# Tuning a minibinder against an HPt domain

The HPt domain-containing protein from Paraperlucidibaca presents a site of mixed chemistry. Aromatic and aliphatic side chains line its helices, with an acidic stretch at one end and both positive and negative charges at the other. A binder has to fit the greasy middle closely while giving the polar groups it covers something in exchange for the water they lose.

Target sequence: MSNEIDLENDEEWLALVAGFRTHFWQTRVPELLTAWAEARELPQASWPADLKRSIHGIAGSAGLIGYDSLGSEARKVDRMWDVSTLSSEELMQGIEHLVECIVKVAGEQD

Starting design, an 87-residue minibinder: LSKRARELIEELIEEIDELLPGNPKILSLLKRVVEKIVRKIKDPEERRRAFEFAAPMFIIMVGKTEEEAEGLQEIFDKYKDEILAQN

The predicted pose of the binder on its target:
Amino acid sequence: MSNEIDLENDEEWLALVAGFRTHFWQTRVPELLTAWAEARELPQASWPADLKRSIHGIAGSAGLIGYDSLGSEARKVDRMWDVSTLSSEELMQGIEHLVECIVKVAGEQD
Amino acid sequence: LSKRARELIEELIEEIDELLPGNPKILSLLKRVVEKIVRKIKDPEERRRAFEFAAPMFIIMVGKTEEEAEGLQEIFDKYKDEILAQN
Repeated sequence: MSNEIDLENDEEWLALVAGFRTHFWQTRVPELLTAWAEARELPQASWPADLKRSIHGIAGSAGLIGYDSLGSEARKVDRMWDVSTLSSEELMQGIEHLVECIVKVAGEQD
Repeated sequence: LSKRARELIEELIEEIDELLPGNPKILSLLKRVVEKIVRKIKDPEERRRAFEFAAPMFIIMVGKTEEEAEGLQEIFDKYKDEILAQN
């Protein structure tokens, strides 16, 4: 995306991206982790709607700030969720893998 | 930055603030980023890509519901082509 002249070194552009990265880690990620911690103890029919929205949000946002692998993993789960013939176990494994990737990336940021 | 470009960007910012007041810092940053896109990027395709990168980041940060995000997207879409056409 940011192949434009000077944007990648532009102070205001970098501030926008940094603000979005902070929002990703301080809001989007905790929302997903909380929603999954609650949902994983329940049958899929009882999962809250905000779990799917959280995964979809990660899928749409991670690549914008350079977390391409996380974005790709989240998109896989988002698509798995839309496939009506996929088993609950397969979807749960996809979500667990996504969460593991998020935690690993979080450890690298700190 | 031409007078028309400044007017269009101010209208964009005002409509966003009317829809979702309470985000003055990030809204001010958005304004400056959009001004810089128009002022510093001359290639139309590069301009469009930069705008289409910045707008979703803003929407995601401030739009807490799907309805709010859709409203913000409509505002950006309303102004996008005319803002990007400025010199």

All structures and binding outcomes here are computed predictions rather than measurements. The binder faces the target mainly through its second and third helices. Each trial mutates the working design, meaning the best one so far, and is compared with it.

## Trial 1: R32N+I60Y

Binder Arg32, on helix 2, forms a salt bridge with target Glu12. Binder Ile60, on helix 3, lies against target Phe20 and Ser61 and makes a backbone hydrogen bond to Arg28.

Predicted binding is far weaker, and no reliable complex emerges. The loss of the salt bridge or the bulk of tyrosine could be responsible, but the paired mutations cannot be separated.

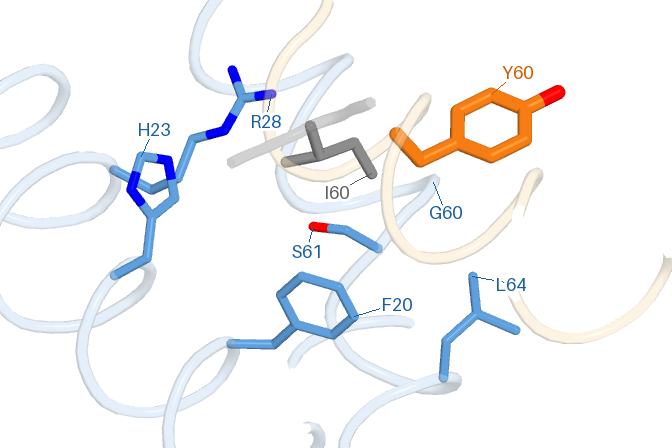
Binder mutation I60Y, with the old side chain gray, the new one orange, and target residues including Phe20, Arg28 and Ser61 blue. Each close-up shows one of several predicted models, with close polar atoms joined by dashes; the description keeps to bonds found in a majority of the models.

## Trial 2: M57F

Binder Met57, on helix 3, nestles among target Leu16, Val17, Phe20 and Leu64.

The mutant is far inferior by the score, and its placement is uncertain. Methionine can bend around its neighbors, whereas a rigid benzene ring may be too bulky here despite being hydrophobic.

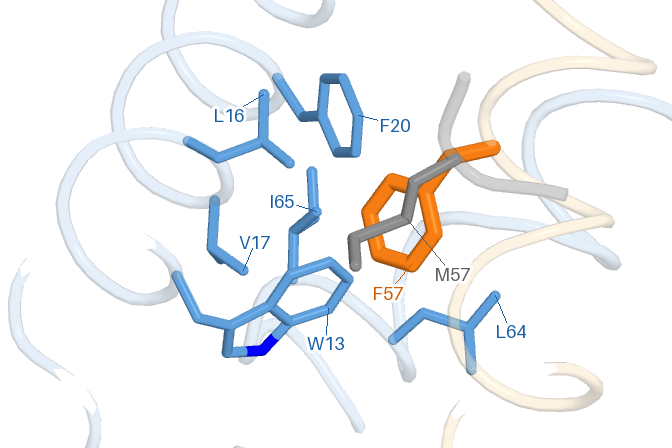
M57F amid target Leu16, Val17, Phe20 and Leu64.

## Trial 3: M57L+M61N

Binder Met57 changes again in its hydrophobic cluster, along with Met61, which sits a turn further on and touches target Gly19, Phe20 and His23.

Predicted binding is much weaker, with no dependable arrangement to inspect. Leucine's branch may fit poorly, or the short, polar asparagine may be costly to bury.

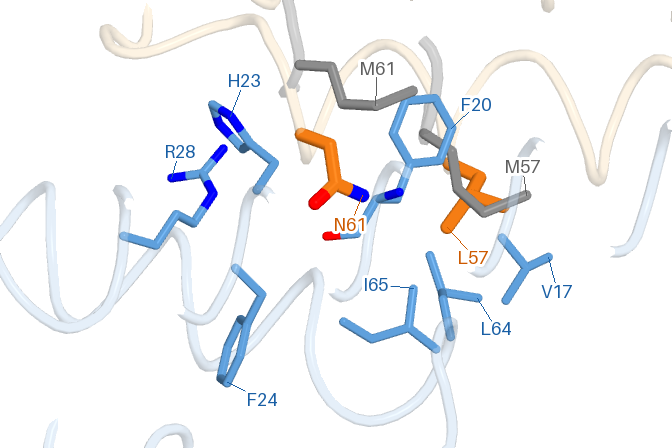
M57L+M61N near target Val17, Phe20, His23 and Leu64.

## Trial 4: M57I+M61Q

The same binder methionines, both in contact with target Phe20, become isoleucine and glutamine.

This pair is also far inferior by the score and yields no trustworthy complex. Isoleucine keeps methionine's greasiness and glutamine approximates its length, which suggests that partial resemblance is insufficient at one or both positions.

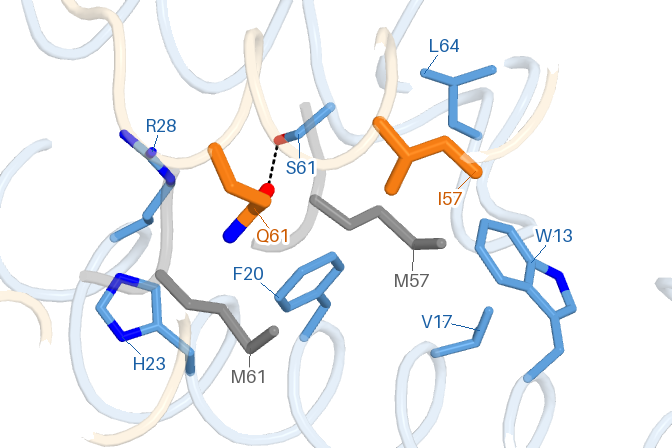
M57I+M61Q near target Trp13, Phe20, His23 and Leu64.

## Trial 5: F53R+M61A

On helix 3, binder Phe53 rests against target Trp13 and Leu64, while binder Met61 covers target Gly19, Phe20 and His23.

Predicted binding is far weaker, so the starting sequence remains the working design. The mutant cannot be placed with confidence. Giving up both hydrophobic side chains may remove too much packing, though neither mutation is isolated.

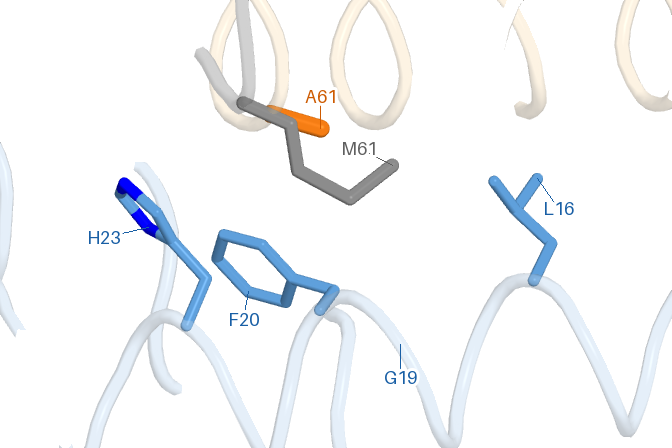
M61A beside target Leu16, Gly19, Phe20 and His23.

## Trial 6: I26L+A50F

Binder Ile26, on helix 2, only grazes target Leu16. Binder Ala50, on helix 3, touches target Trp13.

The mutant is superior by the score and becomes the working design. Binder Leu26 still makes only glancing contact, but Phe50 reaches target Leu7, Glu8 and Trp13, and binder Met57 now meets Trp13 too. The added packing is a plausible cause, although a contribution from I26L cannot be excluded.

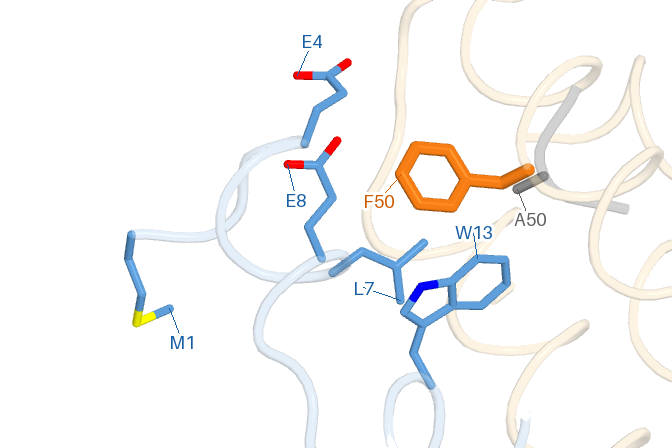
A50F beside target Leu7, Glu8 and Trp13.

## Trial 7: F53K

Binder Phe53, whose ring contacts target Trp13 and Leu64, becomes lysine.

Predicted binding is stronger, and F53K is carried forward. Lysine stays against target Trp13, as its long hydrocarbon stem allows, but leaves Leu64, and the binder shifts. Binder Leu26 now meets target Gly19, Phe20 and His23, while binder Leu29, Ile41 and Phe50 lose target Glu12, Leu7 and Glu8, respectively. The benefit may come from this reseating more than from any contact of the lysine itself.

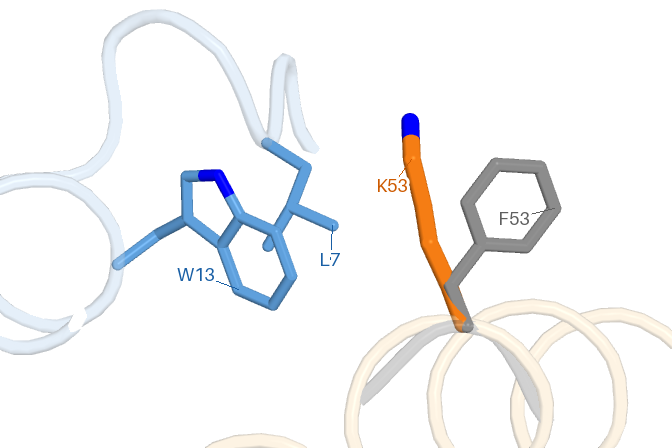
F53K near target Leu7 and Trp13, with the old binder overlaid on the new pose.

## Trial 8: F50A+M61Y

In the shifted complex, binder Phe50 touches target Ile5 and Leu7. Binder Met61 sits against target Phe20, Ser61 and Ile65, with backbone hydrogen bonds to His23 and Arg28.

The result is far inferior by the score, and no convincing binding mode appears. Tyrosine may overfill the space at binder position 61, while alanine may give up packing at position 50.

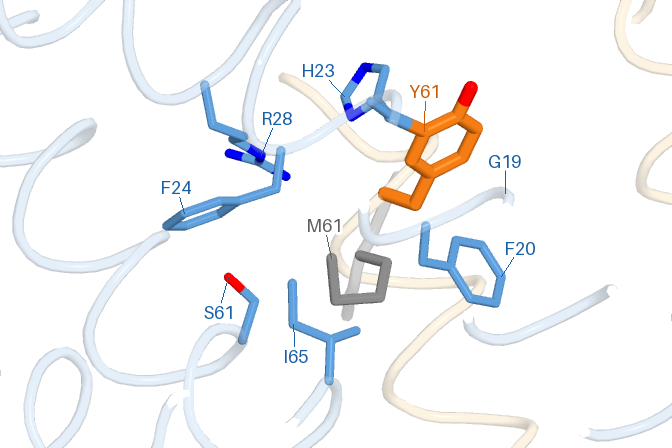
M61Y among target Phe20, His23, Arg28 and Ile65.

## Trial 9: F50A+M61V

Binder Phe50 again loses the ring that meets target Ile5 and Leu7, while binder Met61, against target Phe20, Ser61 and Ile65, becomes valine.

Predicted binding is about the same, and the working design stands. Binder Ala50 just brushes target Leu7, and binder Val61 keeps target Phe20 and the backbone bond to Arg28. Only position 61 differs from trial 8, which implicates tyrosine in that loss, probably through its size.

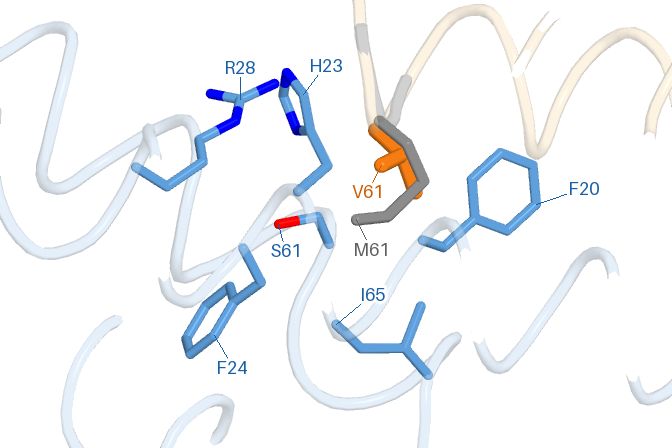
M61V among target Phe20, Arg28, Ser61 and Ile65.

## Trial 10: L29R

Binder Leu29, on helix 2, covers target Ala15 and Leu16.

The mutation is inferior by the score and is dropped. Arginine retains those contacts and hydrogen-bonds to the backbone of target Ala15, while binder Leu30 gains target Leu16. These additions may not repay the cost of bringing a charge onto a nonpolar patch.

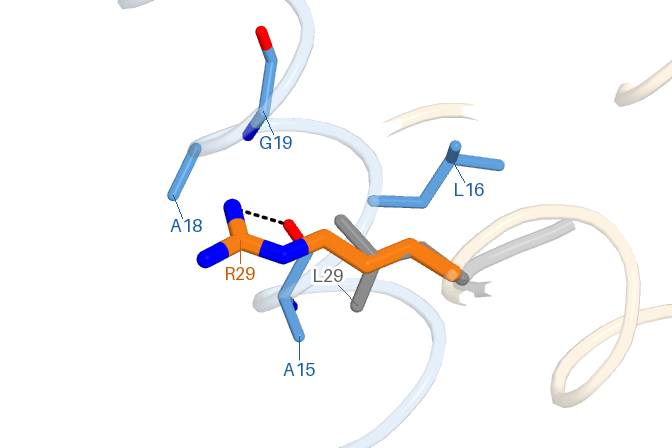
L29R facing target Ala15, Leu16, Ala18 and Gly19.

## Trial 11: K36R

Binder Lys36, on helix 2, lies against target Asp10 and Glu12, forming a salt bridge with Asp10.

Predicted binding is weaker, so lysine stays. Arginine has the same partners and the same salt bridge, and the contacts do not explain the difference.

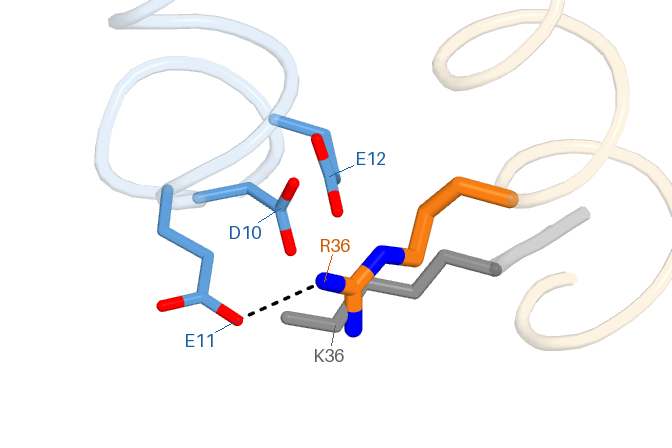
K36R beside target Asp10, Glu11 and Glu12.

## Trial 12: K40R

Binder Lys40, at the end of helix 2, has no consistent contact with the target.

The mutant is comparable by the score and is not adopted. Arginine reaches target Ile5, but this peripheral contact with a loop apparently adds little.

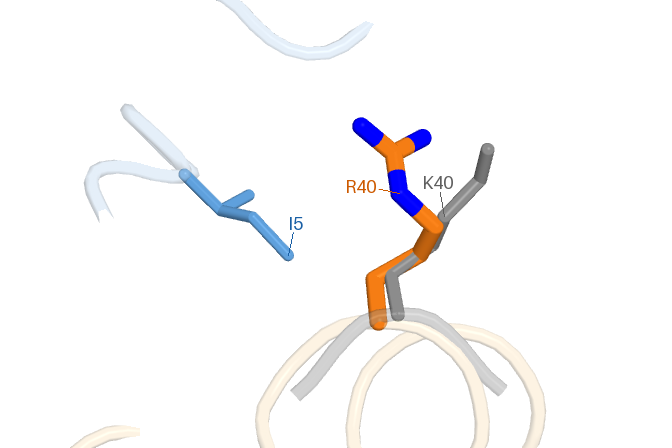
K40R next to target Ile5.

## Trial 13: F58Y

Binder Phe58, on helix 3, leans on target Phe20.

Predicted binding is essentially unchanged, and phenylalanine is retained. Tyrosine makes the same contact, suggesting that the ring does the work and the hydroxyl is merely accommodated.

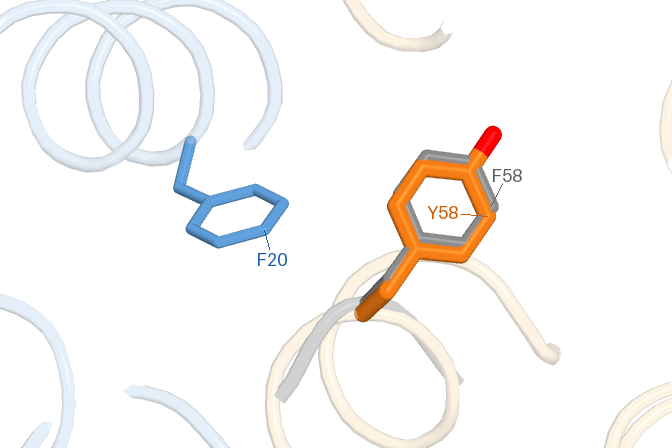
F58Y next to target Phe20.

## Trial 14: L29I

Binder Leu29, over target Ala15 and Leu16, is exchanged for its isomer.

Predicted binding is far weaker, and leucine stays. Isoleucine touches the same residues, so the contacts offer no explanation. Its branch lies closer to the backbone and may suit the helix or the local fit less well. Together with trial 10, this suggests that both shape and polarity matter here.

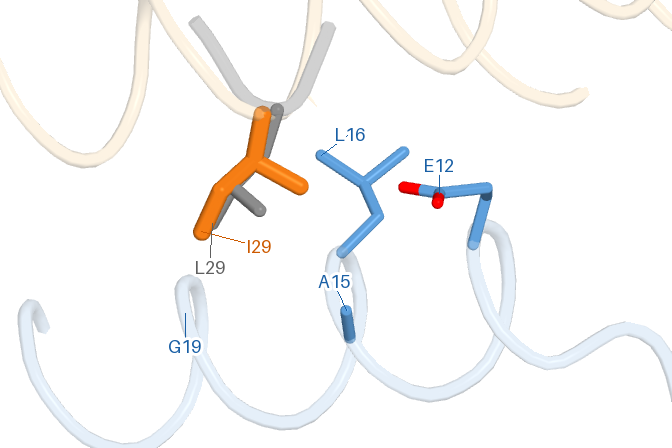
L29I facing target Glu12, Ala15, Leu16 and Gly19.

## Trial 15: V33A+M61L

Binder Val33, on helix 2, fits against target Glu12, Trp13 and Leu16. Binder Met61 contacts target Phe20, Ser61 and Ile65.

The pair is far inferior by the score and is discarded. Binder Ala33 scarcely reaches target Trp13 and Leu16, while binder Leu61 keeps the backbone bonds and trades target Ile65 for Phe24. Binder Phe50 gains target Trp13, but binder Ile60 and Lys64 lose their packing against target Leu64 and Glu31, respectively. A gap left by the valine is a likely cause, though M61L may contribute.

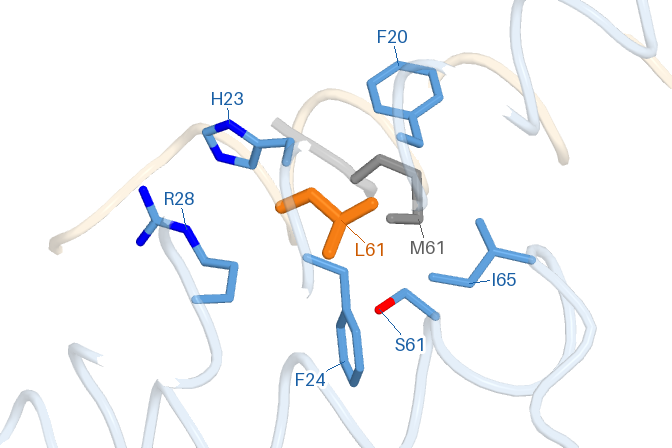
M61L among target Phe20, Phe24, Ser61 and Ile65.

## Trial 16: F50V+P56H

Binder Phe50 touches target Ile5 and Leu7. Binder Pro56, within helix 3, makes no lasting target contact.

Predicted binding is stronger, and both mutations enter the working design. Binder Val50 keeps target Leu7, binder His56 has no regular target partner, and binder Met61 gains target Phe24. Proline cannot donate a helical backbone hydrogen bond, so replacing it may steady helix 3. Valine may also fit better, and the trial does not distinguish these effects.

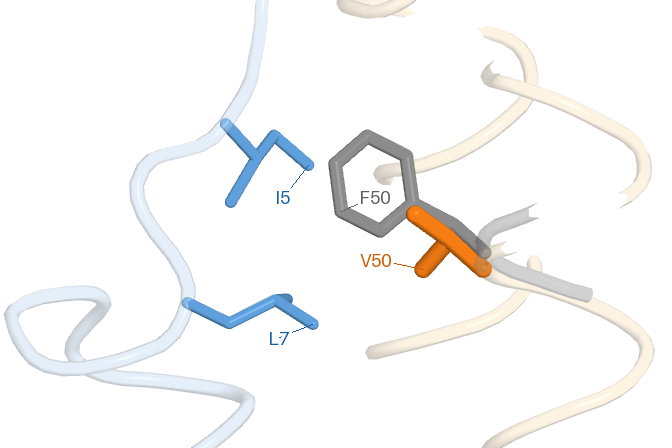
F50V beside target Ile5 and Leu7.

## Trial 17: D43N+M57H

Binder Asp43, in the loop between helices 2 and 3, skims target Glu4. Binder Met57 lies against target Trp13, Phe20 and Leu64.

The mutant is about level by the score, and the working design is kept. Binder Asn43 makes a backbone hydrogen bond to target Glu4, and binder His57 keeps methionine's partners. Binder Lys53 gains a salt bridge with target Glu8 and binder Met61 reaches target Leu64, but binder Ala54 loses target Trp13. Gains and losses may cancel. Histidine's smaller ring, or the shifted interface, could explain the contrast with M57F.

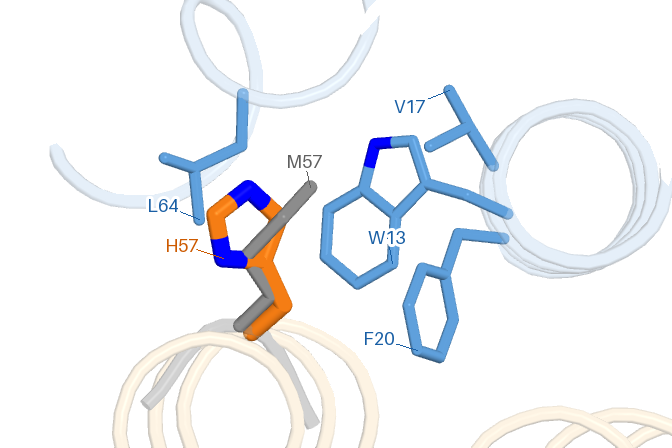
M57H amid target Trp13, Val17, Phe20 and Leu64.

## The resulting design

The best design comes from trial 16. It carries I26L+A50V+F53K+P56H relative to the start, its predicted binding is far stronger, and its interface is modelled with confidence.

Final sequence: LSKRARELIEELIEEIDELLPGNPKLLSLLKRVVEKIVRKIKDPEERRRVFEKAAHMFIIMVGKTEEEAEGLQEIFDKYKDEILAQN

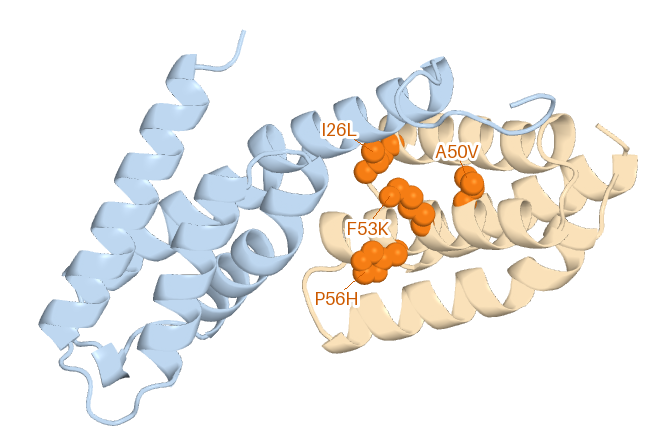
The whole final complex, with the target pale blue, the binder pale orange, and side chains that differ from the start as orange spheres.

## What this target wants from a binder

The predictions favor a closely fitted hydrophobic center over target Trp13, Leu16 and Phe20. Binder helix 2 supplies Leu26, Leu29 and Val33, and helix 3 supplies Ala54, flexible methionines at 57 and 61, and phenylalanine or tyrosine at 58. Lysine is preferred to phenylalanine at binder position 53, and valine at 50 is favored together with histidine in place of Pro56.

At the edges, the favored design pairs binder Arg32 with target Glu12, binder Lys36 with target Asp10 and Glu12, and binder Lys64 with target Glu31. Binder Ile60, Met61 and Gly63 hold target Arg28 through backbone hydrogen bonds.

On the binder, the predictions argue against arginine or isoleucine at 29, arginine at 36, tyrosine at 61 and, at least in the starting pose, phenylalanine at 57. Paired mutations also advise caution about shrinking Val33, changing Arg32 and Ile60 together, or replacing both methionines at once.